# Antibody variants against a phage tail assembly protein

An arginine projects from a helix of a gammaproteobacterial phage tail assembly protein, one turn away from a lysine. This basic patch and the neighbouring loops and strands form the target site for an antibody Fv. Every structure and effect described here is computed by a predictive model, and none is measured.

Target sequence: MSKENVVTLEKPIKRGEQEITEVTLIKPTAGTLRGVGLAAVASSEVDALIKVLPRMTAPNLTEQEIATLELPDFVALAGKVVGFLSPSSVQ

Starting design: VH: QVQLQQWGAGLLKPSETLSLTCAVYGGSFSGYYWSWIRQPPGKGLEWIGEIDKDGDRFYNPSLKSRVTMSVDTSKNQFSLKVSSVTAADTAVYFCARALSFGPNLDVWGKGTTVTVSS VL: QSVLTQPPSASGTPGQRVSISCSGSSSNIGIDYVWWYQQLPGTAPKLLIFDNDQRPSGVPDRFSGSKSGTSASLAISGLRSEDEADYYCAARDYSLDSGVFGTGTKVTVL

The two are predicted to dock like this:
């Protein structure tokens, strides 16, 4: 809902005639990380992010789509995920 | 093209465990989610849950306490178990392939009718 | 009660336009895609509309989808007798962490 959780992709994802140019990150819960180590997500391990991002992106991206992202786009998404692990800086 | 074939016992008594298996032909098992959906007679569709190739499971909260899903990647199969069945579990059960997490279901099995005697 | 609510029925004569609403919330349709399924009598459902308004190969262009706010709509223009079926919307609900289906709409061609 907030634009602060939106990533504009440098290279859009193609789905047939459709292009995905923006991806919203949905705030995760502990359940979102099921099967994935919290430390692995916090340290931005690529395999952990490939598994978690499909669960918390709108539109829902596939593991294959995430695995084939250009690195700047992947890093942008990773930054949002890691950002959810931090408490509010104003608290 | 990708096809799903499903099987399992269709007639159960109350308190038994429902067990269904779905096999994936003509396509990759990896990179997708694998779902079960049911439809009681004359009623709508109910999403049961889904599982990925690593065995990570997501279940409908209303069924979670009785549902177990599993995968066998060596056979390209995934399975559903529903414990402690009652007449309310009588339905047609479908397996399906999900392109992403959630009900993005592009390939469906033909369904297995499960009847729980009362 | 139901997370995604649809009218129980809709009808039209051949050639007419029929619309089916799907009412959701900010935890599902409001933030993510809607999918639509057609279920012909005695068969498994089939994907009819994906990602709000996209048609899979083989689905006629007389089927169209749209989404606004927390609601979605499926329209069938040029209604034909073979369109007589049950139609379901579907979405991911982030509050439930679950897929959800709409209550279903039976379309009758008069």
């Amino acid at each position: 809902m907030s634009k602060e959780n939106v990533v504009t992709l440098e290279k859009p994802i193609k789905r047939g005639e459709q292009e995905i140019t923006e991806v919203t990150l949905i705030k995760p819960t502990a359940g979102t990380l099921r099967g994935v180590g919290l430390a692995a997500v916090a340290s931005s391990e690529v395999d952990a992010l490939i598994k978690v991002l499909p669960r918390m992106t709108a539109p829902n991206l596939t593991e294959q789509e995430i695995a084939t992202l250009e690195l700047p786009d992947f890093v942008a998404l990773a930054g949002k995920v890691v950002g959810f692990l931090s408490p509010s800086s104003v608290q | 093209q990708v096809q799903l074939q499903q099987w399992g016992a269709g007639l159960l008594k109350p308190s038994e465990t429902l067990s269904l298996t779905c096999a994936v032909y003509g396509g990759s098992f990896s990179g997708y989610y694998w779902s079960w959906i049911r439809q009681p007679p004359g009623k709508g569709l109910e999403w049961i849950g889904e599982i990925d190739k690593d065995g990570d499971r997501f279940y409908n909260p209303s069924l979670k306490s009785r549902v177990t899903m599993s995968v066998d990647t060596s056979k390209n199969q995934f399975s559903l178990k529903v414990s402690s069945v009652t007449a309310a579990d009588t339905a047609v059960y479908f397996c399906a392939r999900a392109l992403s997490f959630g009900p993005n279901l592009d390939v469906w099995g033909k369904g297995t009718t499960v009847t729980v005697s009362s | 009660q139901s997370v995604l609510t649809q009218p129980p029925s809709a009808s039209g004569t051949p050639g007419q336009r029929v619309s089916i609403s799907c009412s959701g919330s900010s935890s599902n349709i409001g933030i993510d895609y809607v999918w639509w399924y057609q279920q012909l009598p005695g068969t498994a459902p089939k994907l009819l509309i994906f990602d709000n308004d996209q048609r899979p190969s083989g689905v006629p262009d007389r089927f169209s989808g749209s989404k606004s706010g927390t609601s979605a709509s499926l329209a069938i223009s040029g209604l034909r007798s073979e369109d007589e079926a049950d139609y379901y919307c579907a979405a991911r609900d982030y509050s439930l962490d679950s897929g959800v289906f709409g209550t279903g709409t039976k379309v009758t061609v008069l």

Numbering runs sequentially along each chain, without an antibody scheme. Binder residues are labelled heavy or light, and all others belong to the target.

At the start, heavy Asp52, Asp54 and Asp56 in CDR-H2 form salt bridges with the lysine, Lys51, and heavy Asp56 also pairs with the arginine, Arg55. CDR-H3, CDR-L1 and CDR-L3 meet the loop around Asn60, while light Asp51 in CDR-L2 pairs with Arg15.

Variant 1. With light Ile31 to Phe, Asp32 to Tyr, Asp51 to His and Asp97 to Ser, the binder likely ranks far below the starting design. No reliable complex emerges. Losing the acid that pairs with Arg15 may contribute, as may crowding two aromatic rings near Ala58, but the four effects cannot be separated.

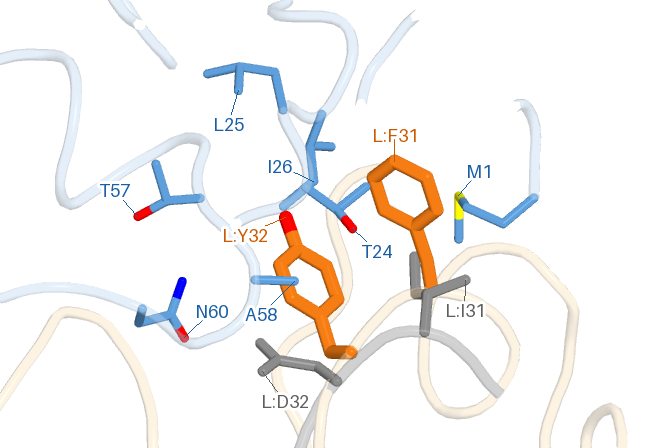
Light Asp32 to Tyr and Ile31 to Phe near Ile26 and Ala58, with old side chains gray, new ones orange and target residues blue. In every panel, a dashed line is a polar contact in that particular model; the text counts only contacts that most of the models share.

Variant 2. The variant combining heavy Lys53 to Tyr, Asp56 to Glu and Ser100 to Asp with light Tyr94 to His looks, in prediction, like a far worse binder than the start. Its placement is uncertain. Glutamate keeps the charge facing Lys51 and Arg55 but changes its reach, and histidine may miss the tyrosine's hydrogen bonds to Asn60 and the Thr57 backbone.

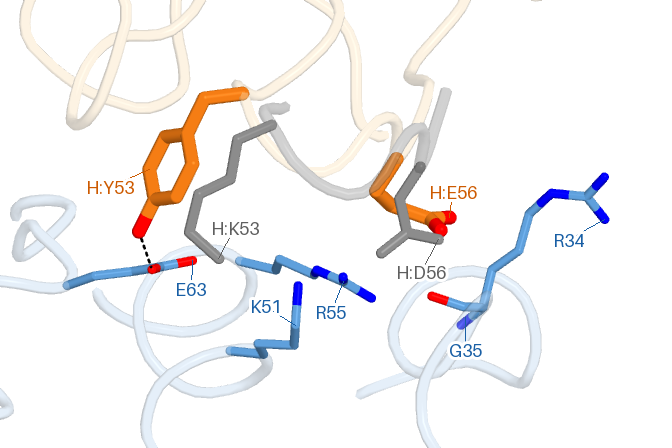
Heavy Asp56 to Glu and Lys53 to Tyr, with target Lys51, Arg55 and Glu63.

Variant 3. When heavy Phe101 to Thr is tried, modelled binding holds steady, and the start is retained. The hydrogen bond to Asn60 survives, since it uses the binder's backbone. Threonine adds a hydrogen bond to the Pro54 backbone and rests against Arg55, while light Arg92 loses its bond to Asn60. These changes may cancel.

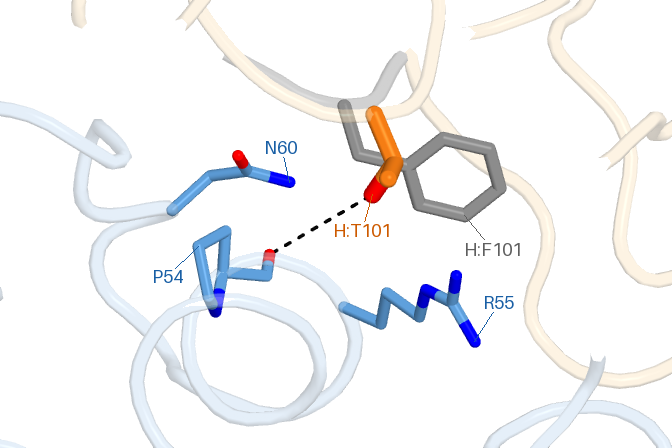
Heavy Phe101 to Thr beside target Pro54, Arg55 and Asn60.

Variant 4. With heavy Phe58 to Arg and Ser100 to Arg, plus light Ile31 to Leu and Tyr33 to Lys, the binder likely ranks far below the start. It finds no dependable position on the target. Residues that lay against Arg55, Asn60 and Pro59 all become long and positive, which plausibly suits this basic site poorly.

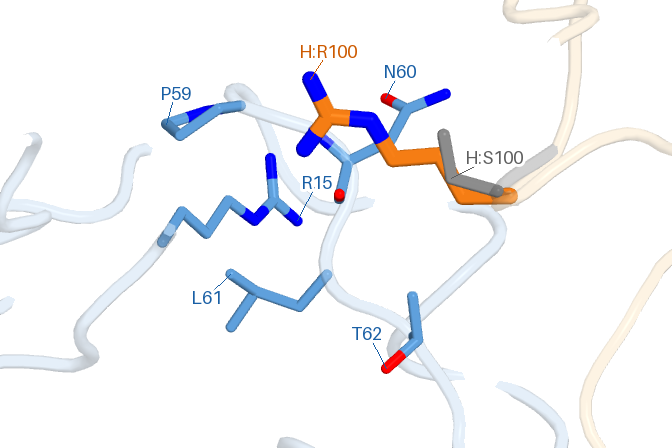
Heavy Ser100 to Arg, laid onto the earlier design's pose near target Arg15, Asn60 and Thr62.

Variant 5. The light Ile31 to Leu variant is predicted to bind neither better nor worse than the start, and is set aside. Isoleucine only grazes Ile26 and Ala58, whereas leucine settles against Ile26, and heavy Asp52 gains a salt bridge to Arg55. Either aliphatic shape seems acceptable, so this mutation alone is unlikely to explain variant 4.

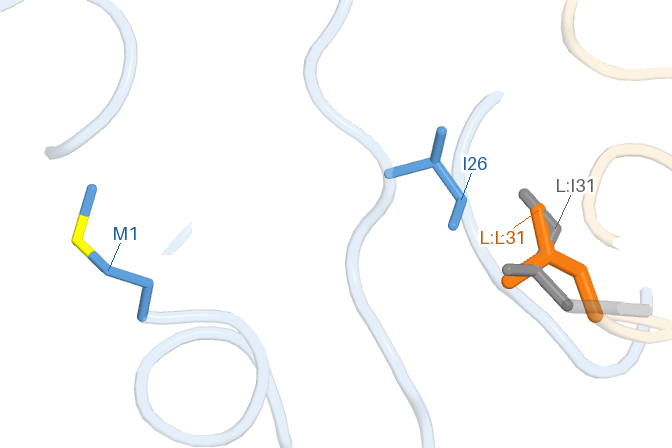
Light Ile31 to Leu beside target Met1 and Ile26.

Variant 6. When light Asp53 to Asn is tried, predicted binding rises, making this the best design so far. Neither side chain holds a steady target contact here. Elsewhere, heavy Asp52 gains a salt bridge to Arg55, and light Arg92 lets go of Pro54 and Arg55. Removing a charge may influence CDR-L2 indirectly, but the contacts do not explain the gain.

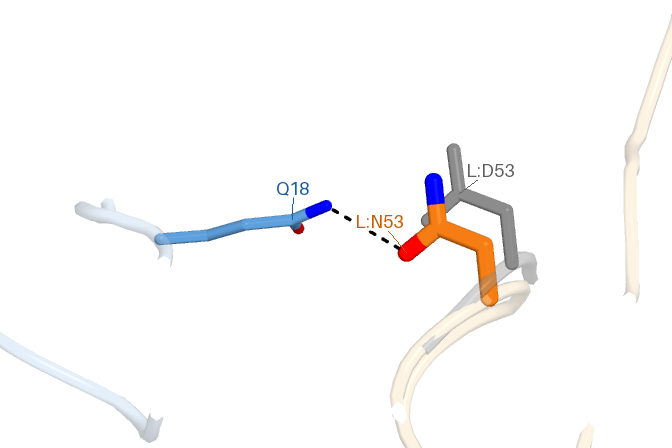
Light Asp53 to Asn near target Gln18.

Variant 7. With heavy Phe58 to Met and light Asp32 to Ser, Gln54 to Ser and Arg92 to His, the binder likely ranks alongside the best design so far, which stays in place. Light Ser54 hydrogen-bonds to Gln18, where glutamine had packed. Against that, heavy Met58 gives up the ring's packing with Arg34 and Arg55, light Ser32 leaves Ala58, and heavy Asp52 loses Arg55. The level result may hide opposing effects.

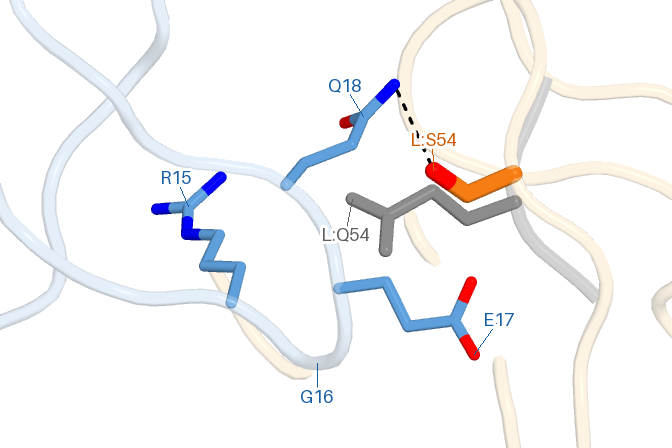
Light Gln54 to Ser beside the target segment from Arg15 to Gln18.

Variant 8. The heavy Asp56 to Arg variant looks, by computation, like a far worse binder than the best design so far. The complex can no longer be placed with confidence. An acid bridging Lys51 and Arg55 has become a base, so repulsion probably replaces attraction.

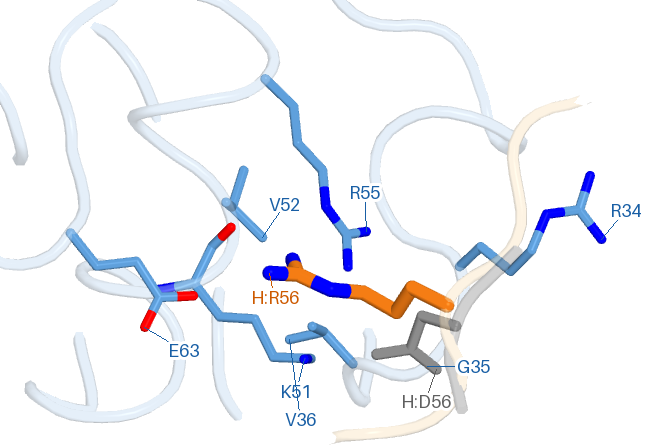
Heavy Asp56 to Arg, laid onto the earlier design's pose near target Arg34, Lys51 and Arg55.

Variant 9. When heavy Phe101 to Met is tried, modelled binding rises, and the mutation joins light Asn53 in the best design so far. Methionine keeps the backbone hydrogen bond to Asn60 and lies against Pro54 and Arg55, where the ring lay against Arg55 and Asn60. Light Arg92 regains its hold on Pro54 and Arg55, although heavy Asp52 loses Arg55 and light Tyr94 loses its bond to Asn60. A flexible side chain may share this space more easily with light Arg92.

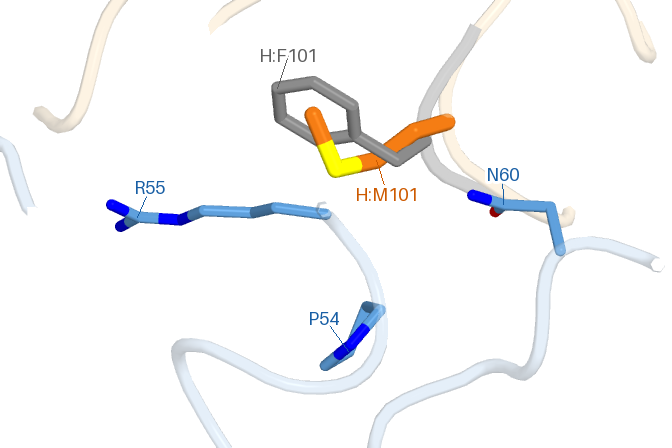
Heavy Phe101 to Met beside target Pro54, Arg55 and Asn60.

Variant 10. With heavy Asp56 to Ala, the binder likely ranks far below the best design so far. Both of the aspartate's salt bridges disappear, alanine merely brushes Arg34 and Arg55, and heavy Met101 slips off Pro54. Alanine brings neither bulk nor positive charge, so together with variant 8 this suggests that the carboxylate itself is needed.

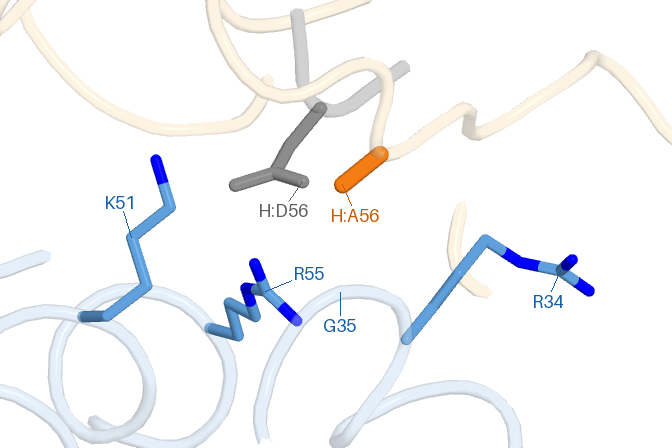
Heavy Asp56 to Ala facing target Arg34, Lys51 and Arg55.

Variant 11. The variant carrying heavy Met101 to Tyr with light Ile31 to Leu, Asp32 to Asn and Tyr33 to Phe is predicted to bind far worse than the best design so far. Light Asn32 meets Ile26 and Asn60, and light Phe33 covers Ala58 and Pro59. However, heavy Tyr101 retains only Arg55, and CDR-L2 loses hydrogen bonds to Gln18 and the backbones of Arg15 and Glu17. Those losses may outweigh the local gains, though no single mutation can be blamed.

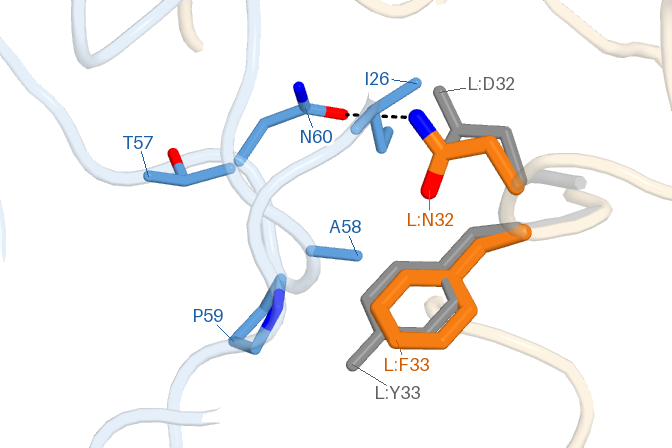
Light Asp32 to Asn and Tyr33 to Phe near target Ile26, Ala58, Pro59 and Asn60, with the old binder laid onto the new pose.

Variant 12. When heavy Met101 to Phe, Asn104 to Ser and Leu105 to Ile are tried with light Arg92 to Thr, predicted binding rises, and all four pass into the best design so far. Light Thr92 hydrogen-bonds to Asn60, replacing the arginine's contacts with Pro54 and Arg55. Arg55 now lies against heavy Phe101 and gains a hydrogen bond with heavy Tyr33 and a salt bridge with heavy Asp52, which no longer sits close to the like-charged Glu63. Heavy Ser100 adds a bond to the Leu61 backbone, while heavy positions 104 and 105 make no steady contact before or after. Withdrawing a positive neighbour may free Arg55 for the heavy chain, but the credit belongs to the set.

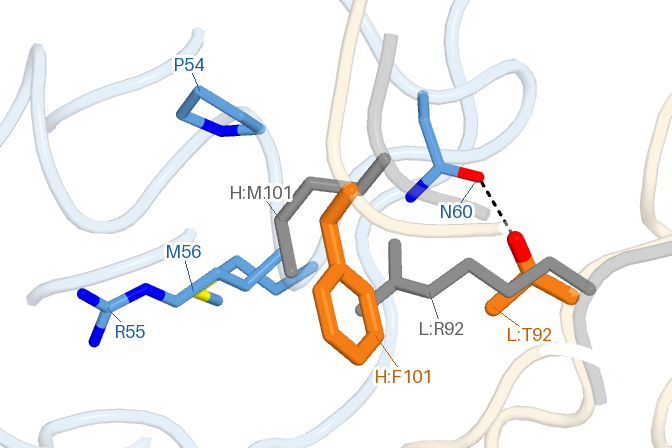
Heavy Met101 to Phe and light Arg92 to Thr around target Pro54, Arg55 and Asn60.

Variant 13. With heavy Ser100 to Lys, the binder likely ranks far below the best design so far. No trustworthy arrangement is found. Serine fits against Asn60 and Thr62 while bonding to the Leu61 backbone. Lysine is probably too long for that space, and nearby Arg15 may repel it.

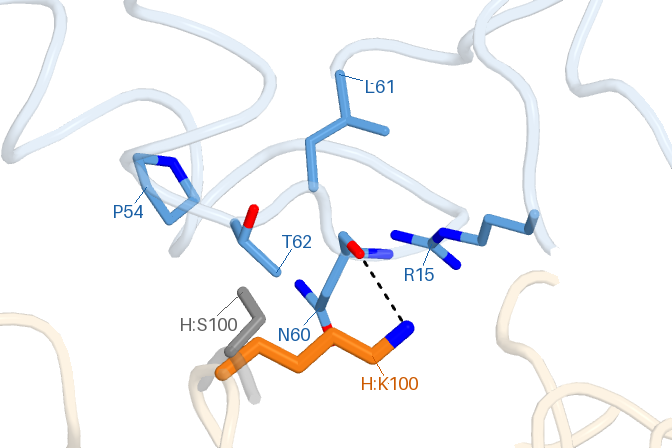
Heavy Ser100 to Lys near target Arg15, Asn60, Leu61 and Thr62.

Variant 14. The heavy Phe101 to Tyr variant looks, in the model, like neither a better nor a worse binder than the best design so far, and phenylalanine stays. Both rings rest on Arg55, and the hydroxyl finds no target partner. Contacts shift elsewhere, including the loss of a bond between light Asn53 and Gln18. This tolerance suggests that tyrosine alone need not account for variant 11, although the background differs.

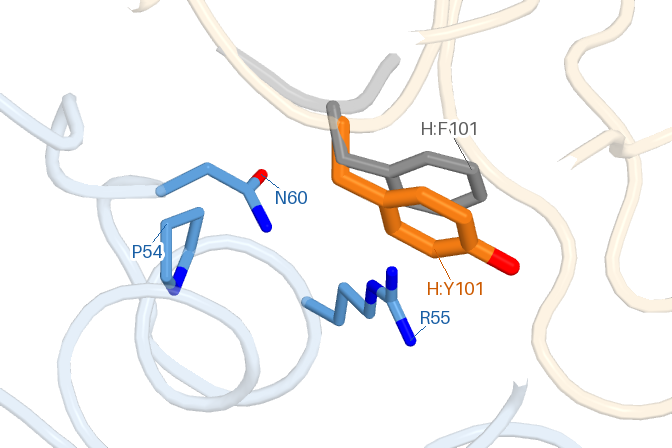
Heavy Phe101 to Tyr beside target Pro54, Arg55 and Asn60.

Variant 15. When heavy Asp54 to Tyr and Ser100 to Tyr are tried with light Asp32 to Ile and Tyr94 to Thr, computed binding drops far below that of the best design so far. Lys51 loses its salt bridges to heavy positions 52 and 54. Heavy Tyr100 reaches Arg15 but lacks the bond to Leu61, and light Thr94 keeps only Ile26 from the tyrosine's broad footprint. New packing apparently cannot replace these polar contacts.

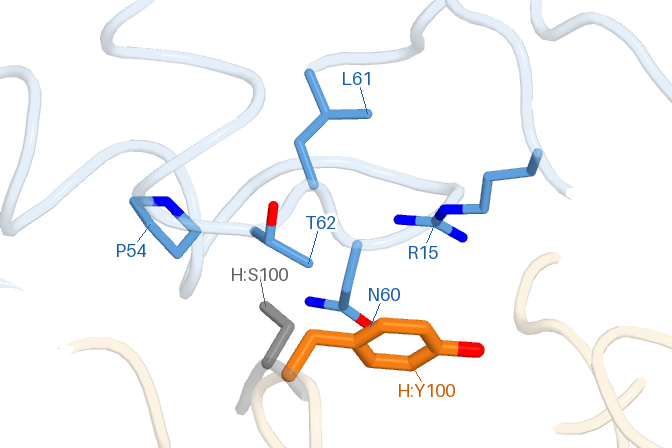
Heavy Ser100 to Tyr near target Arg15, Asn60, Leu61 and Thr62.

The best design overall is variant 12, which has a confidently modelled interface and is predicted to rank far above the start. It carries light Asp53 to Asn and Arg92 to Thr with heavy Asn104 to Ser and Leu105 to Ile, while heavy position 101 has returned to phenylalanine.

Final design: VH: QVQLQQWGAGLLKPSETLSLTCAVYGGSFSGYYWSWIRQPPGKGLEWIGEIDKDGDRFYNPSLKSRVTMSVDTSKNQFSLKVSSVTAADTAVYFCARALSFGPSIDVWGKGTTVTVSS VL: QSVLTQPPSASGTPGQRVSISCSGSSSNIGIDYVWWYQQLPGTAPKLLIFDNNQRPSGVPDRFSGSKSGTSASLAISGLRSEDEADYYCAATDYSLDSGVFGTGTKVTVL

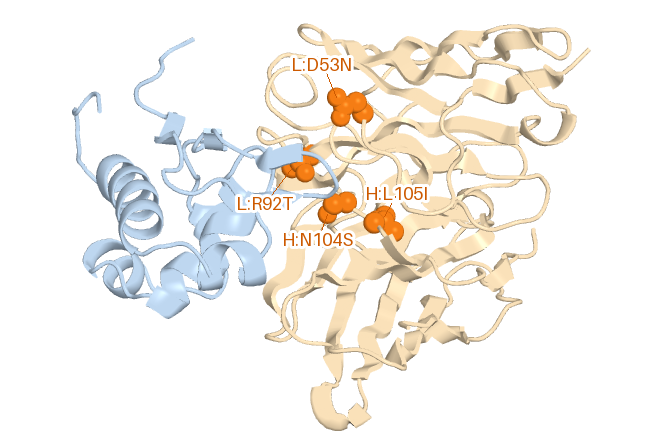
The whole final complex, with the target pale blue, the binder pale orange and side chains that differ from the start as orange spheres.

The predictions favor an acidic CDR-H2 facing Lys51 and Arg55, most clearly at heavy Asp56, supported by heavy Asp52 and Asp54. Heavy Tyr33, Phe58 and Phe101 complete the surroundings of Arg55, although heavy position 101 accepts several uncharged side chains. At the Asn60 loop, the favored arrangement combines small, polar heavy Ser100 and light Thr92 with the broad, hydrogen-bonding ring of light Tyr94. Along Arg15 to Gln18, it pairs acidic light Asp51 with neutral amides at light positions 53 and 54. The changes to avoid are removing or reversing the charge of heavy Asp56, placing a long basic residue at heavy position 100 and, on the weaker evidence of combined mutations, replacing light Tyr94.